A binder for this site on the DUF3572 domain-containing protein of Rhodospirillum rubrum has to satisfy two kinds of chemistry at once. The mostly helical surface carries leucine, isoleucine and alanine side chains that invite hydrophobic packing, mixed with acidic residues and arginines that are costly to bury without polar partners.

The target sequence is: MAPRSSLTPPDAAQALALRALTEIAGDDDLLGRFLVQTGCGPDALRRRITDPAFLGAVLDFILESDATVTRIALALDVPPGRLATARSLLPGATPEGSP

The starting binder is a 118-residue nanobody (VHH): QVQLQESGGGLVQAGGSLRLSCAASGTIGNVGLFGWYRQAPGKERELVAGIAKILIASYADSVKSRFTISRDNAKNTVYLQMNSLKPEDTAVYYCAARVAGRDQKTYWGQGTQVTVSS

Numbering is sequential along each chain and follows no antibody scheme. In the starting complex, binder Ala52, Ile54 and Ile56 in CDR2 cover target Leu21, Ala25, Leu31, Leu45 and Arg46. Leu33 in CDR1 rests on target Thr22 and Glu23, and Arg98 in CDR3 forms a salt bridge with that glutamate. All structures and binding effects are computed rather than measured, and may be mistaken. Each step mutates the best binder so far, called the reference, and is compared with it.

## Step 1: Ala100

For serine in place of Ala100 in CDR3, the model expects binding to rise. Alanine makes no stable contact, whereas serine hydrogen-bonds to the backbone of target Asp28. The hydroxyl probably helps by adding a polar link with little extra bulk. The mutation is carried forward.

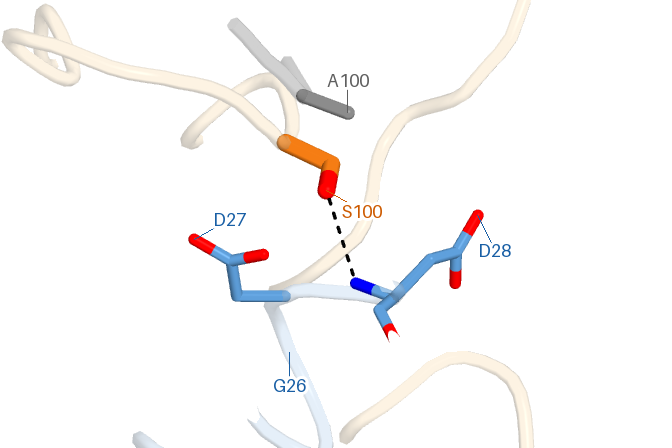
Serine (orange) in place of binder Ala100 (gray), with target Gly26, Asp27 and Asp28 (blue). Dashes in these pictures mark polar contacts in a single prediction; the discussion ignores those that don't recur across predictions.

## Step 2: Leu55

In our computational screen, glycine in place of Leu55 in CDR2 is predicted to leave binding about the same. Leucine only grazes target Arg46 and glycine makes no lasting contact, while binder Ile56 gains packing against target Thr22. The leucine side chain thus seems to contribute little. The reference is unchanged.

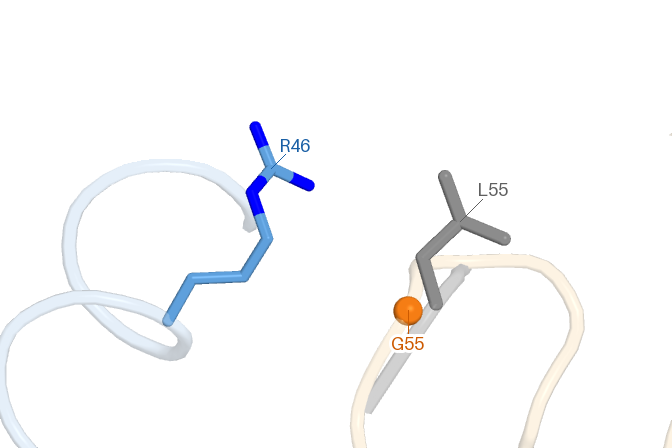
Glycine in place of binder Leu55, with target Arg46.

## Step 3: Ala52

With proline in place of Ala52 in CDR2, the binder's predicted hold on the target loosens sharply. Alanine sits against target Ala25, but the variant cannot be placed reliably. Proline's ring may crowd this close fit or distort the loop backbone. Ala52 stays.

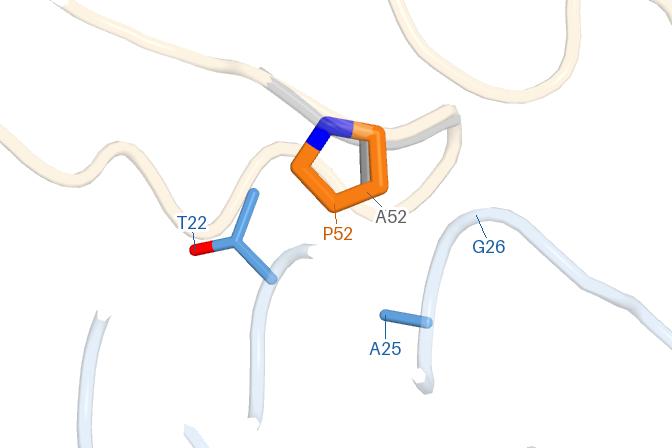
Proline in place of binder Ala52, with target Thr22, Ala25 and Gly26.

## Step 4: Ile56

The variant with asparagine in place of Ile56 in CDR2 shows greatly reduced binding in the model. Isoleucine nestles among target Leu21, Ala25, Leu45 and Arg46, and no dependable complex emerges with asparagine. An amide of similar size is probably too polar for this largely hydrophobic patch. Ile56 is retained.

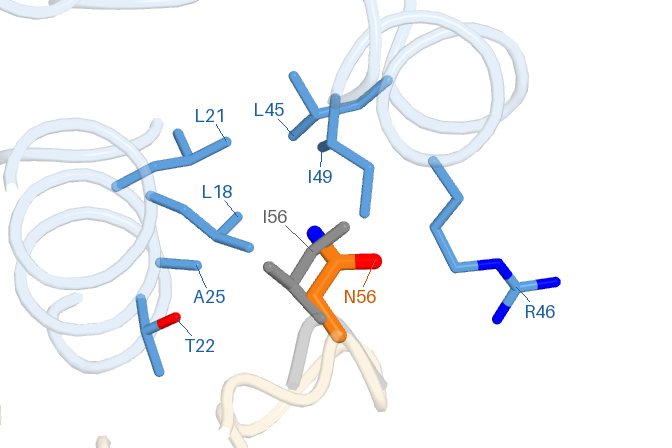
Asparagine in place of binder Ile56, overlaid on the reference pose, with target Leu21, Ala25, Leu45, Arg46 and Ile49.

## Step 5: Leu33 and Ile54

With asparagine in place of Leu33 in CDR1 and tyrosine in place of Ile54 in CDR2, the target is predicted to be engaged far less well than by the reference. Leu33 lies against target Thr22 and Glu23, while Ile54 covers target Ala25 and Leu31 and hydrogen-bonds through its backbone to target Arg46. The variant's placement is uncertain. Added polarity at 33 or aromatic bulk at 54 could be responsible, and neither mutation is kept.

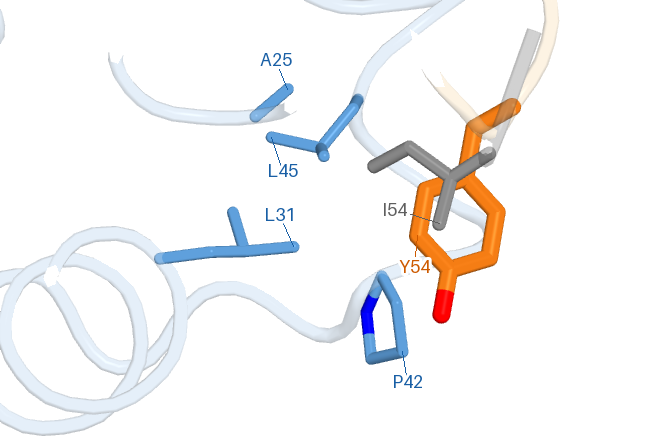
Tyrosine in place of binder Ile54, with target Ala25, Leu31, Pro42 and Leu45.

## Step 6: Gly32

Histidine in place of Gly32 in CDR1 appears to impair predicted binding severely. Glycine lightly touches target Ala25 and Gly26, whereas histidine presses against target Gly26 and Asp28 and hydrogen-bonds to the latter. Elsewhere, binder Ile54 loses its bond to target Arg46, binder Ile56 leaves target Ala25, and binder Gln104 loses its bond to target Asp27. The ring may gain its contacts by displacing the other loops. Glycine stays.

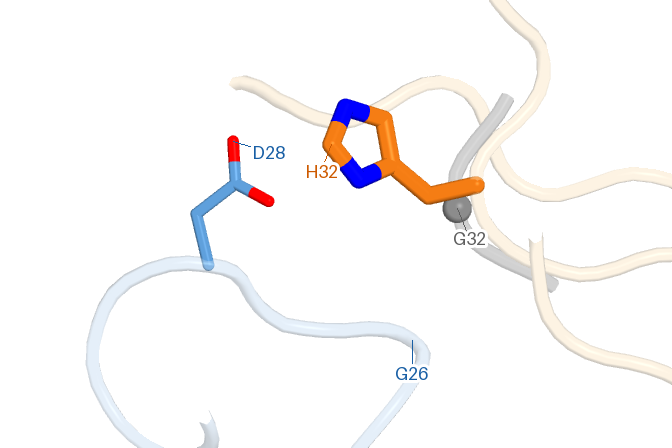
Histidine in place of binder Gly32, with target Gly26 and Asp28.

## Step 7: Ser100

For asparagine in place of Ser100, the model expects binding to hold roughly steady. Asparagine preserves the bond to the backbone of target Asp28 and adds packing and further hydrogen bonding to that residue, but binder Gln104 loses its bond to target Asp27. The gains and the loss may cancel. The reference keeps serine.

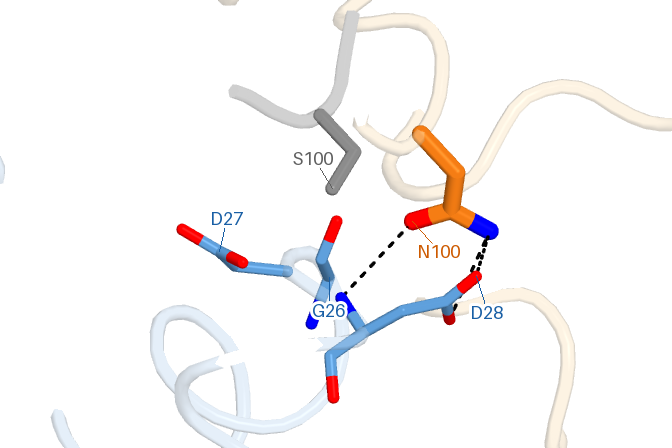
Asparagine in place of binder Ser100, with target Gly26, Asp27 and Asp28.

## Step 8: Ser100

In the screen, lysine in place of Ser100 is predicted to weaken binding. Lysine leans on target Asp28 but forms no salt bridge and gives up the bond to its backbone. Serine and asparagine make that bond while alanine and lysine do not, which suggests that it matters more here than complementary charge. Serine remains.

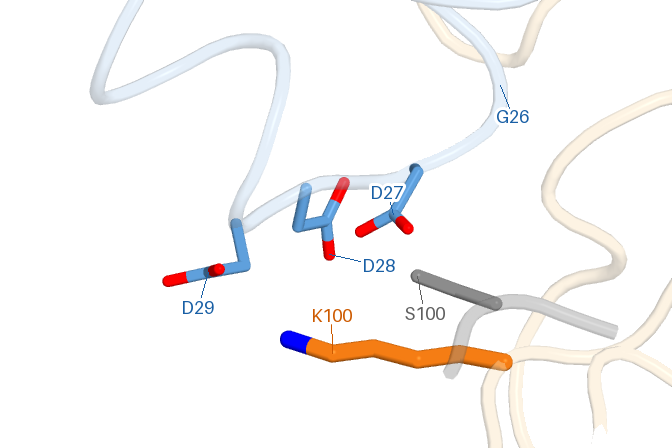
Lysine in place of binder Ser100, with target Gly26, Asp27, Asp28 and Asp29.

## Step 9: Gly101

With threonine in place of Gly101 in CDR3, the modelled hold on the target tightens. Glycine only brushes target Asp27. Threonine hydrogen-bonds to the backbones of target Glu23 and Asp27 and fits against Glu23 and Gly26, while its own backbone bonds to target Arg71 and the Gly26 backbone.

Binder Arg102 also gains a salt bridge with target Asp27, and binder Ile56 exchanges target Ala25 for Ile49. Binder Ser58 and Gln104 lose their bonds to target Thr22 and Asp27, respectively. The network around the short, hydroxyl-bearing side chain apparently outweighs these losses, and Thr101 joins Ser100 in the reference.

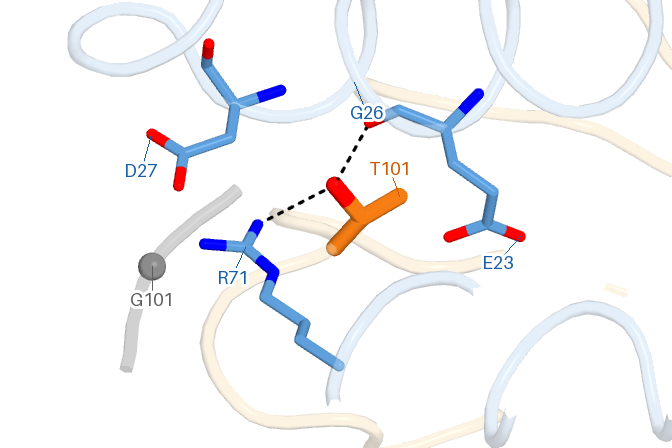
Threonine in place of binder Gly101, with the earlier binder overlaid on the new pose beside target Glu23, Gly26, Asp27 and Arg71.

## Step 10: Gly50

The variant with serine in place of Gly50 in CDR2 shows essentially unchanged predicted binding. Glycine has no persistent contact, and serine only just reaches target Thr22. There seems to be room for a small side chain, but it earns little in this setting and is not adopted.

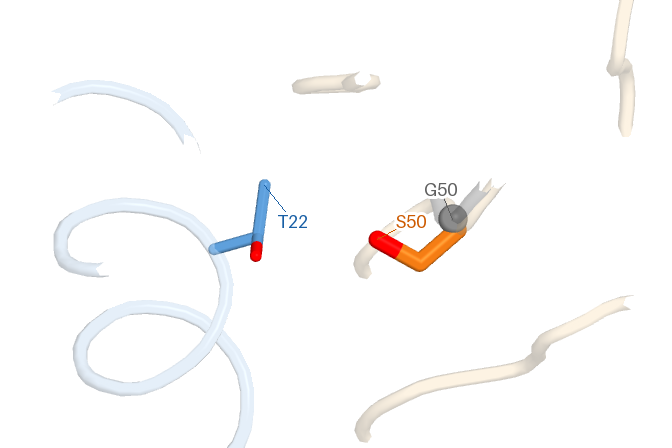
Serine in place of binder Gly50, with target Thr22.

## Step 11: Gly32

With serine in place of Gly32, computed engagement of the target is far poorer than with the reference. Serine turns a faint contact with target Gly26 into packing and a bond to its backbone, and binder Ser58 regains its bond to target Thr22. However, binder Thr101 loses its contacts with target Glu23, and binder Ile56 leaves target Ile49. Even a small side chain here seems to unsettle the neighboring loops, so glycine stays.

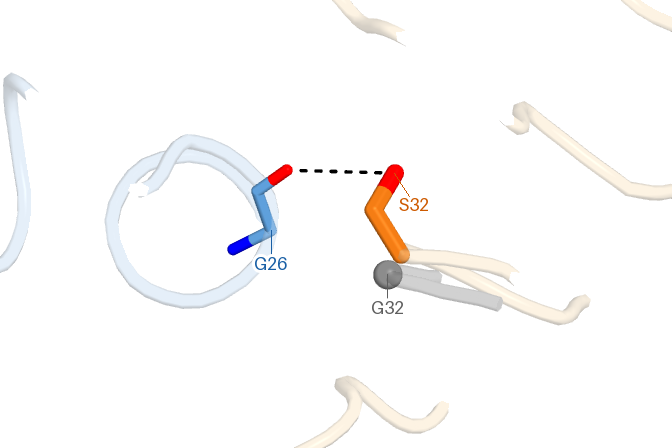
Serine in place of binder Gly32, with target Gly26.

## Step 12: Arg98

Asparagine in place of Arg98 in CDR3 appears to impair modelled binding greatly. Arginine forms a salt bridge with target Glu23, and the variant yields no trustworthy arrangement of the complex. A short, neutral amide probably lacks both the reach and the charge to serve that glutamate. The mutation is dropped.

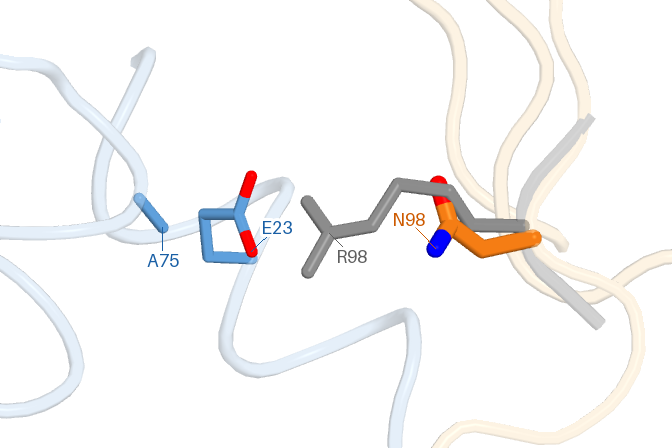
Asparagine in place of binder Arg98, overlaid on the reference pose, with target Glu23 and Ala75.

## Step 13: Leu33 and Thr101

For alanine in place of Leu33 together with isoleucine in place of Thr101, the model expects binding to fall steeply. Alanine shortens the side chain resting on target Thr22, and isoleucine lacks the hydroxyl that bonds to the target backbone at Glu23 and Asp27. Either could be costly, but the variant has no reliable placement and the effects cannot be separated. The reference stands.

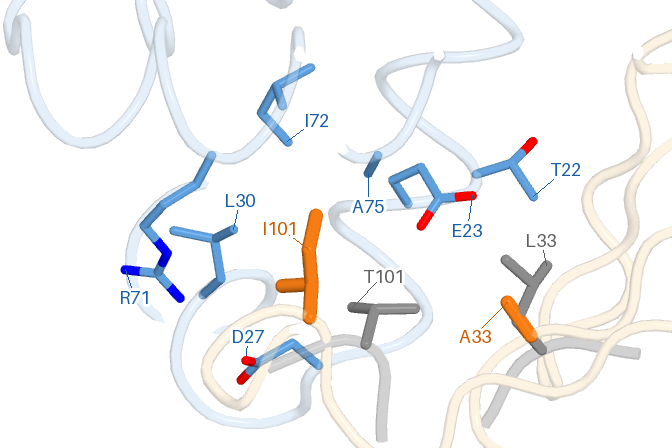
Alanine in place of binder Leu33 and isoleucine in place of Thr101, with target Thr22, Glu23, Asp27 and Arg71.

## Step 14: Ala57

In our screen, aspartate in place of Ala57 in CDR2 is predicted to weaken binding greatly. Both residues merely skim target Leu18 and Thr22, so the local contacts do not explain the result. Farther away, binder Ile56 leaves target Ile49 and binder Arg102 loses its salt bridge with target Asp27. An unpaired charge near the interface is one possible cause. Alanine is retained.

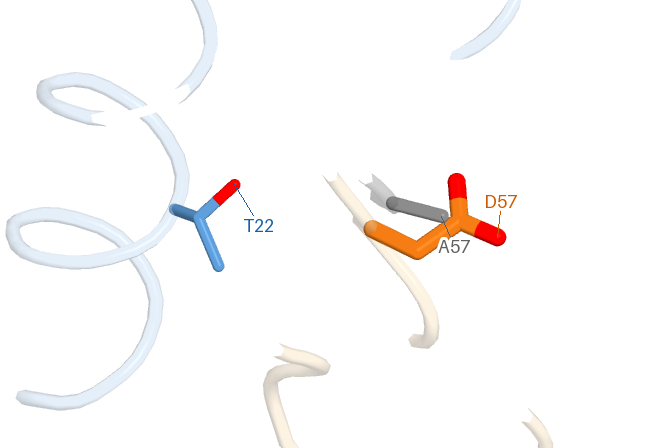
Aspartate in place of binder Ala57, with target Thr22.

## Step 15: Ser58 and Arg98

With histidine in place of Ser58 in CDR2 and glutamine in place of Arg98, the predicted hold becomes far looser. Histidine keeps serine's packing against target Leu18 and Arg19 and adds packing and a hydrogen bond to Thr22, but glutamine scarcely reaches target Glu23. Binder Asp61 leaves target Leu7, and binder Thr101 loses part of its network. The missing salt bridge is a plausible cause, in line with step 12, although histidine may contribute. Neither mutation is kept.

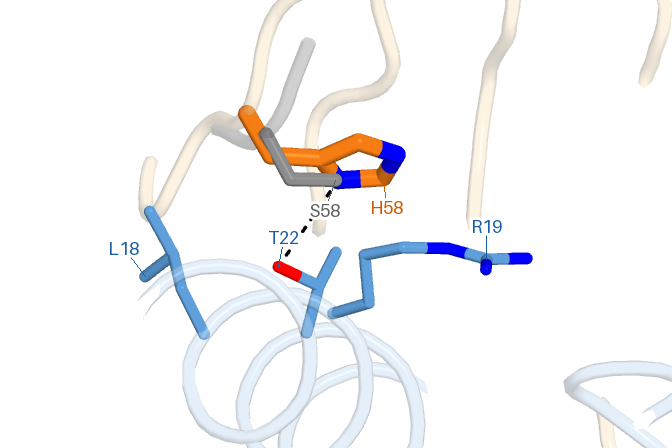
Histidine in place of binder Ser58, with target Leu18, Arg19 and Thr22.

## Step 16: Lys53 and Ala57

The variant with alanine in place of Lys53 and glutamine in place of Ala57, both in CDR2, shows much lower computed binding. Lys53 forms a salt bridge with target Asp28, and Ala57 lies at the edge of target Leu18 and Thr22. The variant cannot be positioned with confidence. Lost charge pairing, added bulk or both may account for this, and the reference is unchanged.

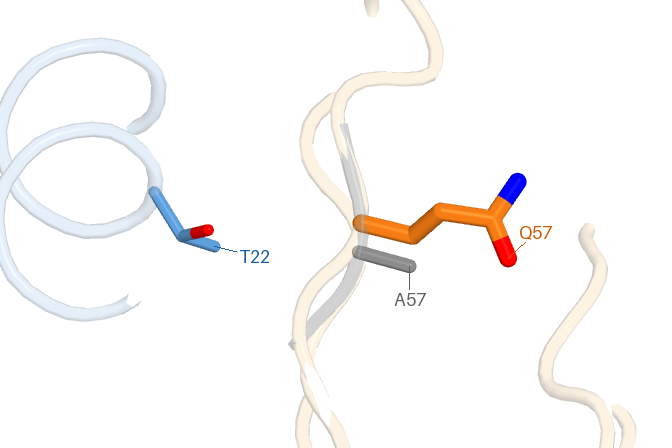
Glutamine in place of binder Ala57, with target Thr22.

## Step 17: Gly50 and Arg98

With serine in place of Gly50 and lysine in place of Arg98, the target is predicted to be engaged better than by the reference. Lysine preserves the salt bridge with target Glu23, serine hydrogen-bonds to target Thr22 where glycine had no stable contact, and binder Leu33 regains packing against Glu23. Because serine alone is neutral in step 10, the gain seems to require lysine, whether by itself or by letting serine settle closer to the target. Both mutations are carried forward.

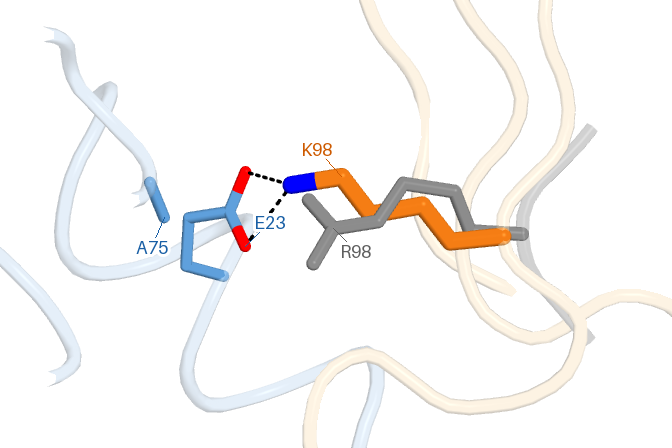
Lysine in place of binder Arg98, with target Glu23 and Ala75.

## Step 18: Gly32

Glutamine in place of Gly32 appears to impair binding severely in the model. Like glycine, it makes only glancing contacts, here with target Gly26 and Asp28. Binder Thr101 gains packing against target Asp27 and Asp28, but binder Leu33 and Ser50 lose target Thr22, and framework Leu47 loses target Arg19. As with histidine and serine, the side chain probably shifts how the binder sits. Glycine stays.

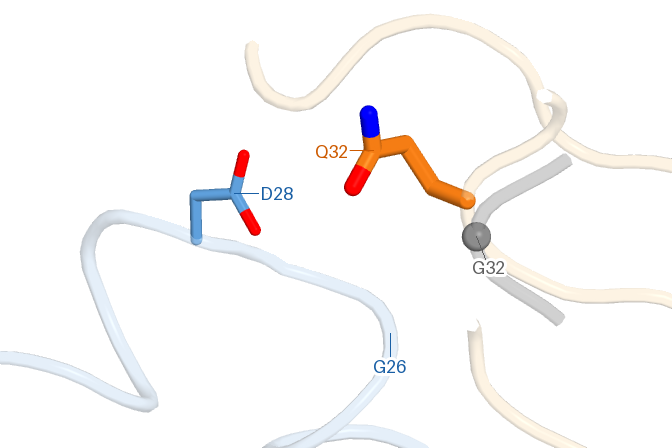
Glutamine in place of binder Gly32, with target Gly26 and Asp28.

## Step 19: Thr101

For glutamate in place of Thr101, the model expects a large fall in binding. Threonine's contacts with target Glu23, Gly26, Asp27 and Arg71 disappear, and the new carboxylate lies close to target Asp28. Binder Ser50 loses its bond to target Thr22, while binder Gln104 trades packing against target Leu74 for a bond to Arg71. Charge repulsion probably compounds the lost network. Threonine is retained.

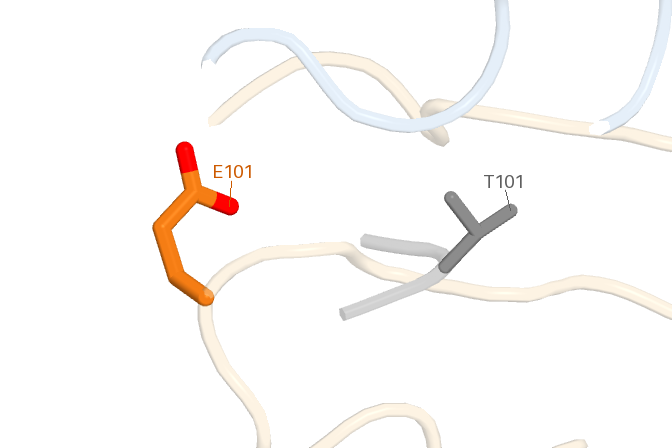
Glutamate in place of binder Thr101, with the earlier binder overlaid on the new pose.

## What the predictions favor

The best design is the reference from step 17, which differs from the start by Ser50, Lys98, Ser100 and Thr101. It is predicted to bind far better than the starting nanobody, and its interface is modelled with confidence.

Its sequence is: QVQLQESGGGLVQAGGSLRLSCAASGTIGNVGLFGWYRQAPGKERELVASIAKILIASYADSVKSRFTISRDNAKNTVYLQMNSLKPEDTAVYYCAAKVSTRDQKTYWGQGTQVTVSS

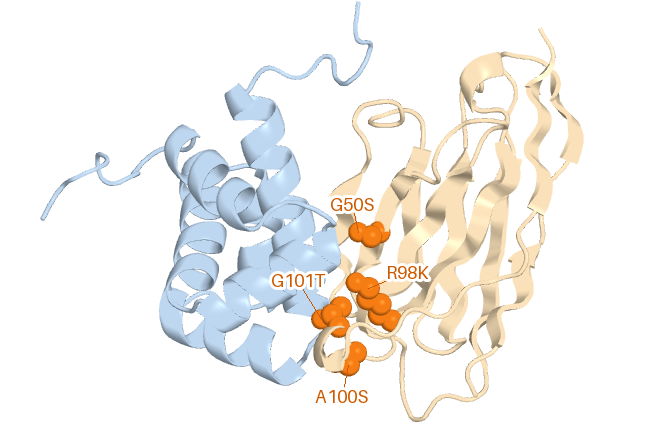
The whole final complex, with the target in pale blue, the binder in pale orange and the side chains that differ from the start as orange spheres.

The predictions favor a binder that meets the target helices with aliphatic side chains. Binder Ile56 covers target Leu21, Leu45, Arg46 and Ile49, and the small Ala52 fits against target Ala25. Binder Leu33 and Ile54 extend this packing, although they are mutated only in pairs and their individual importance is uncertain.

Along the acidic part of the site, the model prefers a positive charge at binder position 98 to pair with target Glu23, best supplied by lysine with Ser50 bonding to target Thr22. Binder Lys53 similarly pairs with target Asp28. Positions 100 and 101 favor short, neutral side chains that hydrogen-bond to the target backbone: serine or asparagine at 100 and threonine at 101.

The predictions argue against replacing binder Gly32, even when the new side chain adds contacts. They also disfavor proline at 52, a polar amide at 56, a neutral amide at 98, lysine at 100 and a negative charge at 57 or 101.